Engineer: How does a nanobody grip a mostly helical surface where greasy and aromatic side chains lie among polar and charged ones? It has to cover the former without burying the latter unpartnered. The target is photosystem I assembly protein Ycf3 from an unclassified Methanothrix, possibly just one domain of it.

Target sequence: MKGLDLYNDDKIEESLQAYNRALELNPNDAEAWNNKGIDEGLLGRYDDALVSFSNAVAINESYAEAWYNMGVIYDYKGYYMTAVQAYKKATQLNPSYQKALVRRNADTDIVMARSLSCACSDPIILV

Starting nanobody: EVQLVESGGGVVQPGGSLRLSCVASRITYELDFMAWYRQTPGNQRDWLATIIVGDITSYADSVKGRFTVSRDNAKNTVYLQMNSLRPEDTALYYCRDILSGYWGQGTLVTVSS

The two are predicted to dock like this:
Amino acid sequence: MKGLDLYNDDKIEESLQAYNRALELNPNDAEAWNNKGIDEGLLGRYDDALVSFSNAVAINESYAEAWYNMGVIYDYKGYYMTAVQAYKKATQLNPSYQKALVRRNADTDIVMARSLSCACSDPIILV
Amino acid sequence: EVQLVESGGGVVQPGGSLRLSCVASRITYELDFMAWYRQTPGNQRDWLATIIVGDITSYADSVKGRFTVSRDNAKNTVYLQMNSLRPEDTALYYCRDILSGYWGQGTLVTVSS
């Protein structure tokens, strides 16, 4: 499995380099930015992935999949409120986006639970 | 709705520096997705730099190493520090709140000898 994982990482690196070359030629390619972000996320480069997804939505604000992908990374990093905002945007752009809706609801529940249990240390959430 | 006001533009010689400011008001987000763009006459707005939650930043290749985006959350202000300016940097500069999609009205930067 380790040898196969390294082989798969090499293929992802080749894909990533191809997107980097495409973006040198056309930095306004939102799909290339999103796909670069997917590759970076698969390699565990989460901050780089966030940068790539943010560029995709900066170029195409209606790119629901890029918003969803940002949400997934923020969710993994424990930034649940940030993830909720990203998923909310994805579901606003595509109301039938079930993956985004499910994650949005789950993270909303986590945020509400933290709000109730951590009243003293977060003044914007204190009720 | 969010309101964005850019400032800090002006006339500068090649090699000079300018710092642009974008003051955001009516923002209720915990998430801040802000970007800078520029536009020359007859062309589309070009993306330059983005700053997101955690002060993670990214830059277009044309400005990387010369421009720096930063944020002061206490002032709801995003900055674009522009160094080593060139005549091709002459443009109208805009900030944008990516989450809402709203644009500022722009601030003019002219780089001429």

Analyst: All structures and binding outcomes here are computed, not measured. Numbering is sequential along each chain, not by an antibody scheme.

At the start, the binder's CDR1 puts Phe33 against the target's Trp67, Met70 and Tyr74. CDR2 runs along the target's helix from Asp47 to Asn55 and also reaches Tyr74, Tyr79 and Thr82. CDR3 meets the target's Val57, Ala58, Glu61, Trp67 and Lys89.

Engineer: What happens with tryptophan in place of the binder's Thr57, in CDR2?

Analyst: It is predicted to be severely damaging. Threonine only grazes the target's Val51, yet with tryptophan the complex cannot be placed reliably. So light a contact doesn't explain the loss, though the bulky ring may disturb the loop.

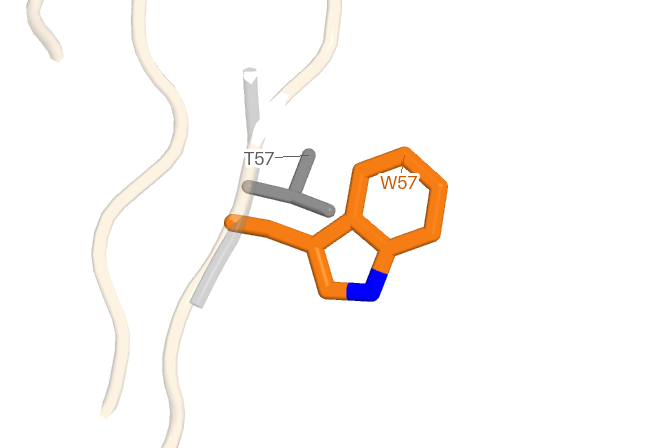
Tryptophan in place of binder Thr57, with the old side chain gray and the new one orange; target residues, blue in these close-ups, are too distant to appear here. Dashes in these pictures mark polar contacts in a single prediction; the text counts only contacts that most of the models share.

Engineer: And threonine in place of Ile98, in CDR3?

Analyst: That swap is predicted to be tolerated, with no real gain. Isoleucine rests against the target's Val57, Ala58 and Trp67, whereas threonine just brushes Trp67 and Lys89. Isoleucine's packing apparently contributes little, and it stays.

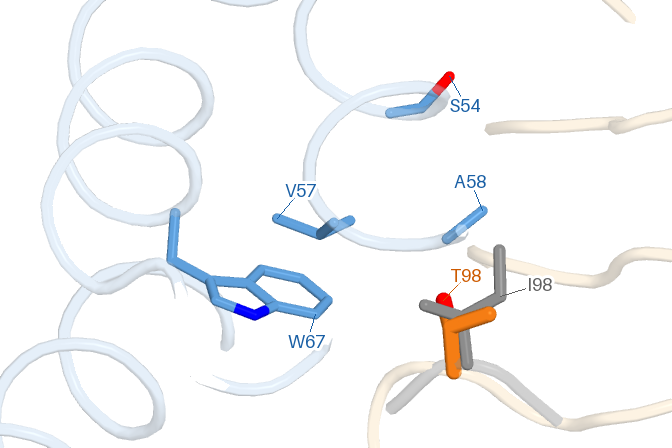
Threonine in place of binder Ile98, with target Ser54, Val57, Ala58 and Trp67.

Engineer: What about arginine in place of Ile56, in CDR2?

Analyst: Computed binding goes down sharply. Isoleucine lies against the target's Asp47 and Val51, and arginine leaves no dependable binding arrangement. A nearby aspartate might seem to invite a positive charge, but the nonpolar fit against valine probably matters more.

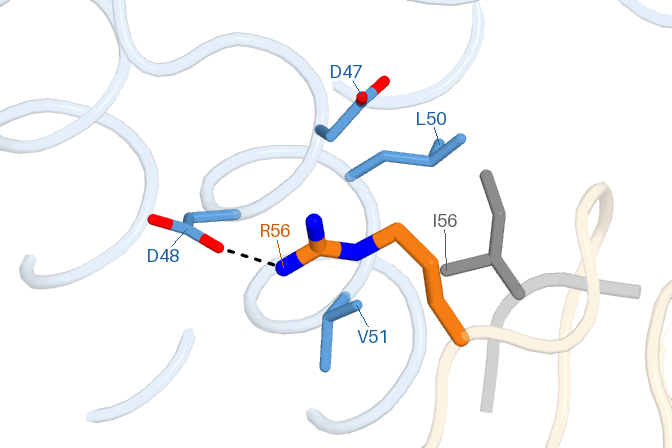
Arginine in place of binder Ile56, with target Asp47, Asp48, Leu50 and Val51.

Engineer: How does alanine fare in place of Thr50, also in CDR2?

Analyst: It scores below the running best, still the starting nanobody. Threonine sits lightly against the target's Ser54, Asn55 and Ala58, and with alanine the docking becomes uncertain. A small polar side chain may suit that partly polar patch, or help shape the loop.

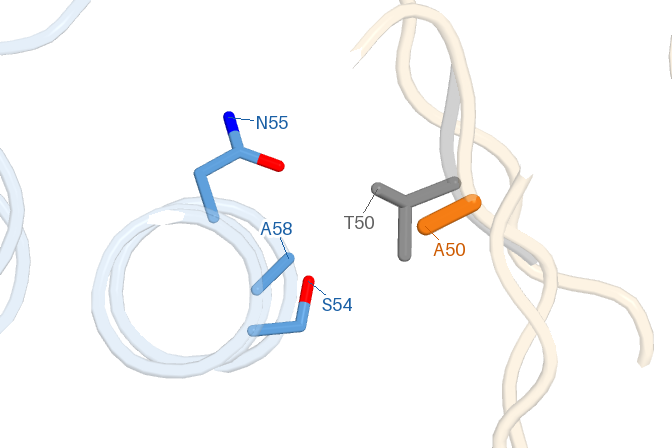
Alanine in place of binder Thr50, with target Ser54, Asn55 and Ala58.

Engineer: And tyrosine in place of that same Thr50?

Analyst: The modelled interface deteriorates badly, again with no trustworthy docking. With the target's helix already within threonine's reach, a ring probably has no room. Since both shrinking and enlarging it cost something, I infer that threonine is about the size this space accepts.

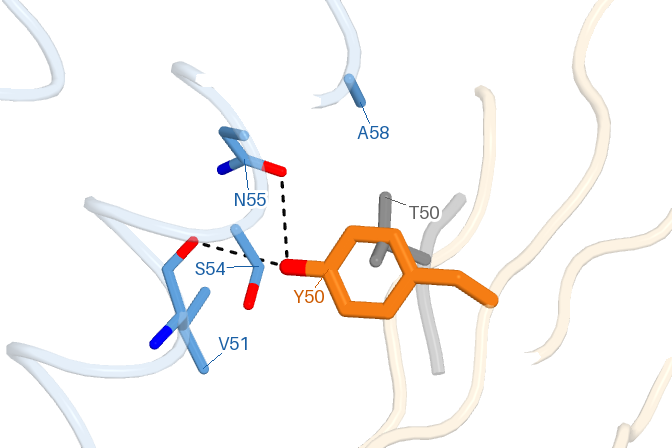
Tyrosine in place of binder Thr50, with target Val51, Ser54, Asn55 and Ala58.

Engineer: What does alanine do in place of Ile56?

Analyst: This design is expected to be a weaker binder, though the drop is smaller than with arginine. Its position on the target is unresolved, and a methyl group could hardly cover the target's Asp47 and Val51 as isoleucine does. Both swaps suggest a need for nonpolar bulk here.

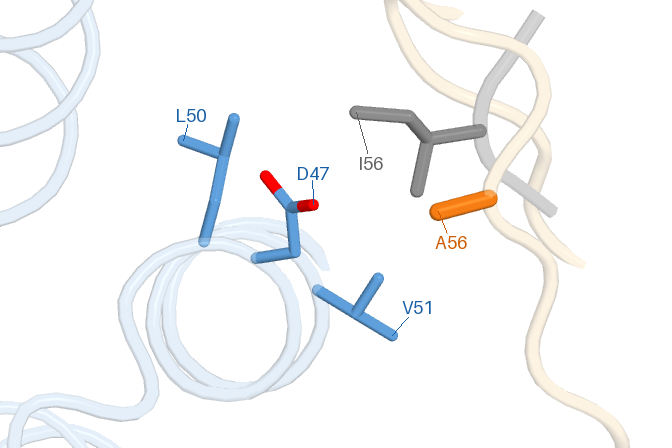
Alanine in place of binder Ile56, with target Asp47, Leu50 and Val51.

Engineer: What about serine in place of Glu30, in CDR1?

Analyst: It is predicted to be advantageous, and this design becomes the running best. Neither residue keeps a lasting hold on the target. Elsewhere, the binder's Arg96 loses its packing against the target's Glu61 but keeps the salt bridge. These contacts don't account for the gain. Removing a negative charge near an acidic target might help, but that is conjecture.

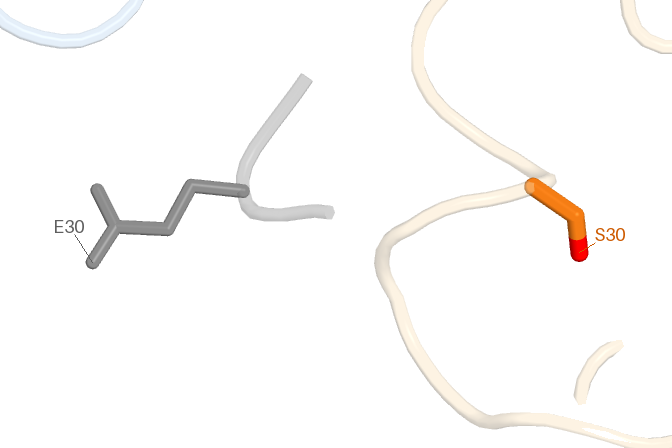
Serine in place of binder Glu30, with the old binder laid onto the new pose and no target residue near enough to draw.

Engineer: With Ser30 carried forward, how does lysine do in place of Phe33, in CDR1?

Analyst: It scores far below the running best. Phenylalanine nestles against the target's Met70, Tyr74 and Thr82 at this stage, and lysine yields no credible complex. It probably forces a charge into a largely nonpolar patch while giving up the ring's flat face.

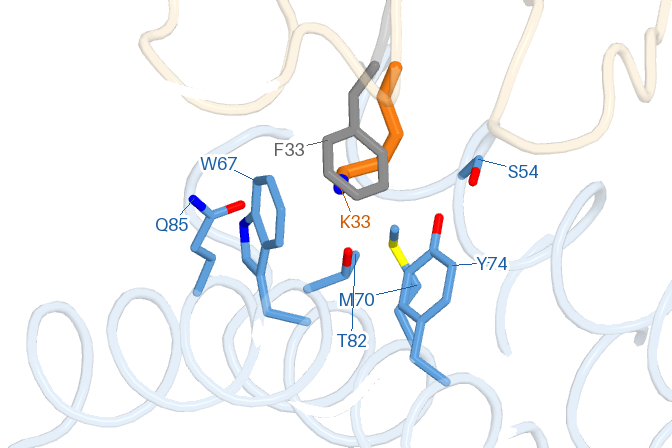
Lysine in place of binder Phe33, with target Ser54, Trp67, Met70, Tyr74, Thr82 and Gln85.

Engineer: And tyrosine in place of Phe33?

Analyst: Computed binding falls steeply here too. Tyrosine touches the target's Trp67 and Met70 but gives up Tyr74 and Thr82, and the binder's Val53 comes away from the target's Tyr79. The only addition is a hydroxyl, so the patch seems to lack either room or a partner for it.

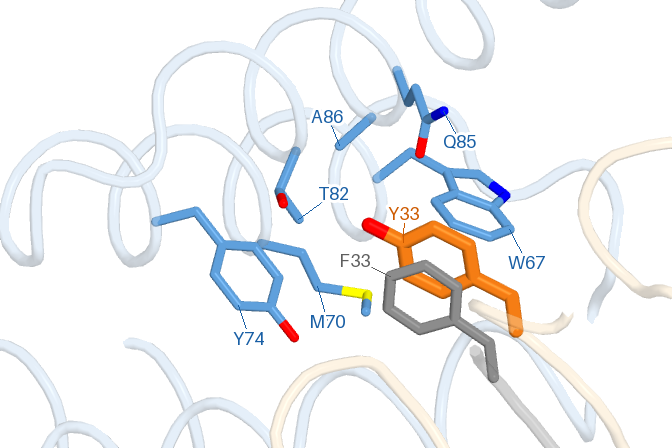
Tyrosine in place of binder Phe33, with target Trp67, Met70, Tyr74, Thr82, Gln85 and Ala86.

Engineer: What comes of threonine in place of Val53, in CDR2?

Analyst: The modelled interface improves greatly, making this the running best. Threonine keeps valine's packing against the target's Tyr74, Tyr79 and Thr82, and its backbone hydrogen bond to Tyr74, while adding a hydrogen bond to Thr82. The binder's Asp32 now also touches and hydrogen-bonds to that threonine.

Elsewhere, packing is lost between binder Trp47 and target Asn55, and between binder Ser58 and target Val51. The likely benefit is that a nearly identical shape now offers the target's hydroxyl a polar partner.

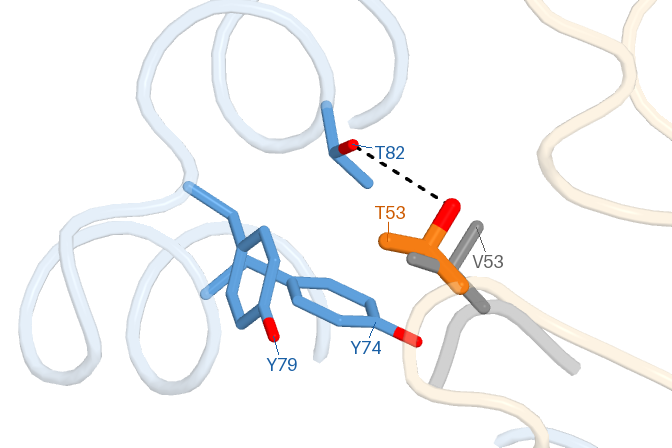
Threonine in place of binder Val53, with target Tyr74, Tyr79 and Thr82.

Engineer: On the design with Ser30 and Thr53, what about tyrosine in place of Arg96, in CDR3?

Analyst: That is expected to be a much weaker binder. Arginine's salt bridge to the target's Glu61 is traded for contact with Ala58. Hydrogen bonds also vanish between binder Thr53 and target Thr82, and between binder Ser58 and target Asn55. The charge pair may help keep the wider interface aligned.

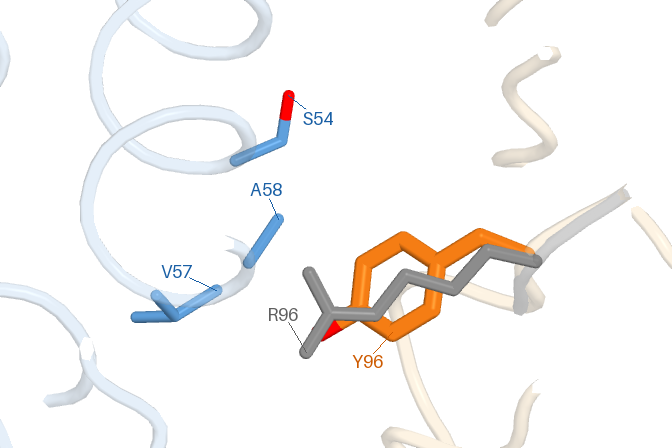
Tyrosine in place of binder Arg96, with target Ser54, Val57 and Ala58 and the old binder laid onto the new pose.

Engineer: And histidine in place of Thr53?

Analyst: It scores about level with the running best, so threonine stays. Histidine makes the same contacts with the target's Tyr74, Tyr79 and Thr82, hydrogen bonds included. Despite their different shapes, both residues offer a polar group that valine lacks, which seems to be what counts.

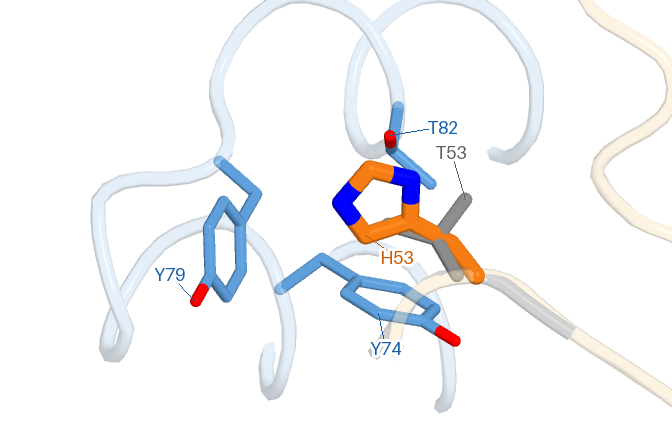
Histidine in place of binder Thr53, with target Tyr74, Tyr79 and Thr82.

Engineer: How about histidine in place of Phe33?

Analyst: The swap is predicted to be very damaging. Histidine retains the target's Met70 and Tyr74, hydrogen-bonds to the latter and reaches Ser54, but loses Trp67 and Thr82.

The whole binder shifts. Its framework residues Tyr37 and Trp47 gain contact with the target's Ala58 and Asn55, respectively. Meanwhile binder Asp32 stops packing against target Thr82, binder Ile52 leaves target Ser54, and binder Thr53 loses its backbone bond to target Tyr74. Every replacement for Phe33 has added polarity, so a purely nonpolar ring appears to fit best.

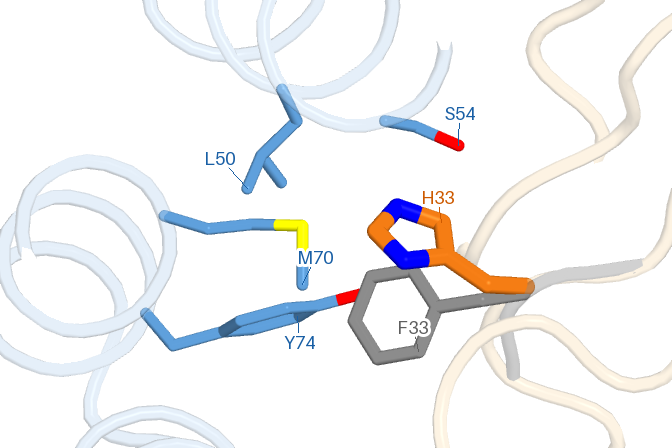
Histidine in place of binder Phe33, with target Leu50, Ser54, Met70 and Tyr74 and the old binder laid onto the new pose.

Engineer: What does phenylalanine do in place of Ile98?

Analyst: Computed binding goes up, and this becomes the running best. Isoleucine by now leans only on the target's Trp67. Phenylalanine spans Ala58, Glu61 and Trp67, and its backbone hydrogen-bonds to Lys89, although the binder's Leu99 stops packing against that lysine. Threonine's neutral result suggests isoleucine was underusing this space, and the broader ring plausibly fills it.

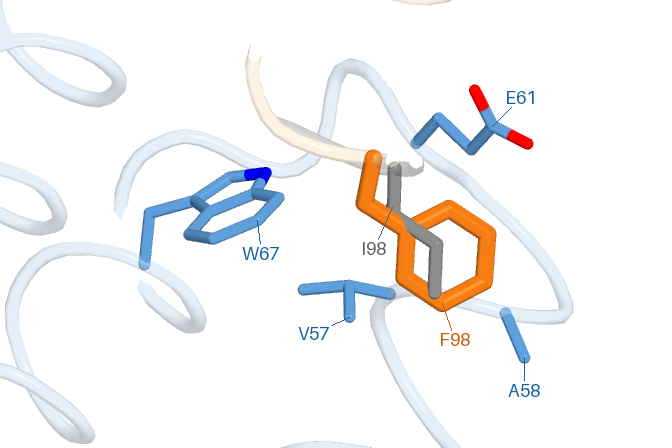
Phenylalanine in place of binder Ile98, with target Val57, Ala58, Glu61 and Trp67.

Engineer: With Phe98 also kept, what about tyrosine in place of Ile52, in CDR2?

Analyst: The modelled interface deteriorates drastically. Isoleucine sits against the target's Leu50, while the tyrosine design finds no convincing placement. A long ring with a polar tip probably crowds a spot suited to a compact aliphatic side chain.

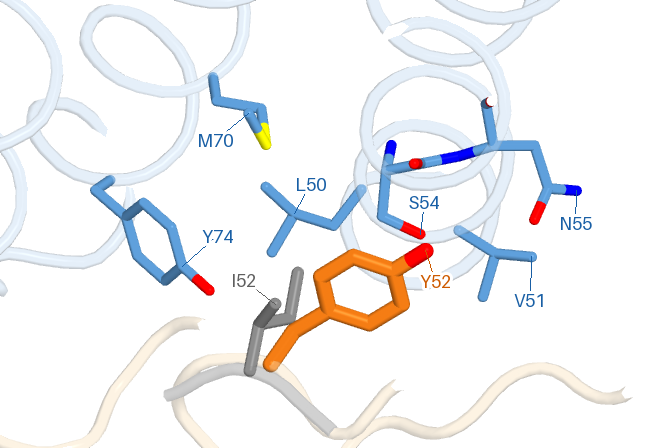
Tyrosine in place of binder Ile52, with the variant laid onto the earlier design's pose beside target Leu50, Val51, Ser54, Asn55, Met70 and Tyr74.

Engineer: And valine in place of Arg96?

Analyst: It scores below the running best. Arginine both lies against the target's Glu61 and forms a salt bridge with it, whereas valine makes no persistent contact. The binder's Phe98 loses touch with that glutamate as well. As with tyrosine, the missing positive charge is the likely cause.

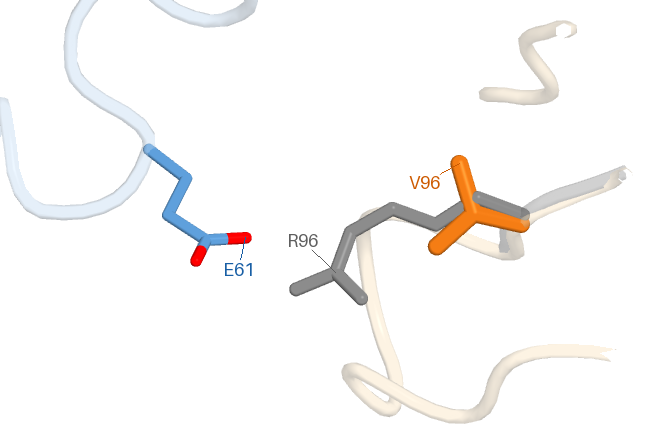
Valine in place of binder Arg96, with target Glu61.

Engineer: What happens with glutamine in place of Tyr29, in CDR1?

Analyst: It is predicted to be tolerated, leaving the running best unchanged. Tyrosine rests against the target's Gln85, and glutamine has no consistent partner, so that contact looks dispensable.

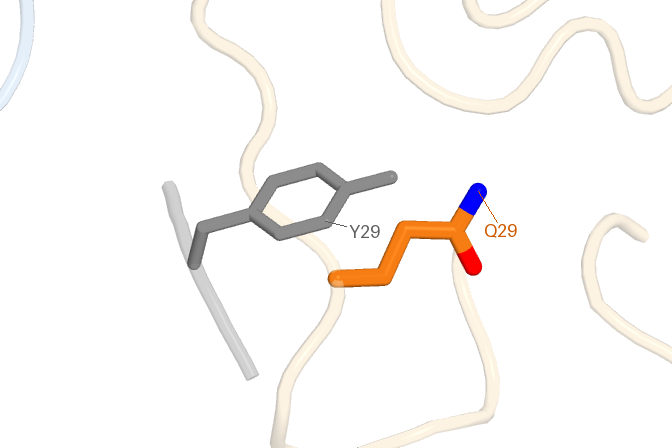
Glutamine in place of binder Tyr29, with the old binder laid onto the new pose and no target residue within drawing range.

Engineer: Which design comes out best overall?

Analyst: The one with serine in place of Glu30, threonine in place of Val53 and phenylalanine in place of Ile98. It is expected to be a much stronger binder than the start, and its interface is modelled with confidence.

Final nanobody: EVQLVESGGGVVQPGGSLRLSCVASRITYSLDFMAWYRQTPGNQRDWLATIITGDITSYADSVKGRFTVSRDNAKNTVYLQMNSLRPEDTALYYCRDFLSGYWGQGTLVTVSS

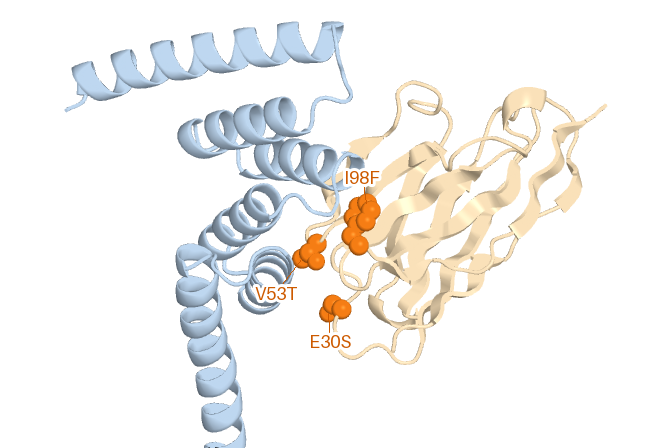
The whole final complex, with the target pale blue, the binder pale orange and the side chains that differ from the start as orange spheres.

Engineer: So what does this target want from a binder?

Analyst: The predictions favor nonpolar side chains of well-matched size: the binder's Phe33 against the target's Trp67, Met70, Tyr74 and Thr82, and its Ile52 and Ile56 along the helix bearing Leu50 and Val51. At binder position 98, they prefer an aromatic ring beside the target's Trp67.

They also favor specific polar partners. The binder's Arg96 pairs with the target's Glu61, and threonine or histidine suits binder position 53, beside the target's Thr82. The direct hydrogen bond from Thr53 to that threonine is not evident in the final model, though the one from the binder's Asp32 is. Serine is preferred to glutamate at binder position 30 for unclear reasons, while position 29 looks forgiving.

On the binder, the predictions argue against added polarity at 33, arginine or alanine at 56, shrinking Thr50, large rings at 50, 52 or 57, and giving up the positive charge at 96.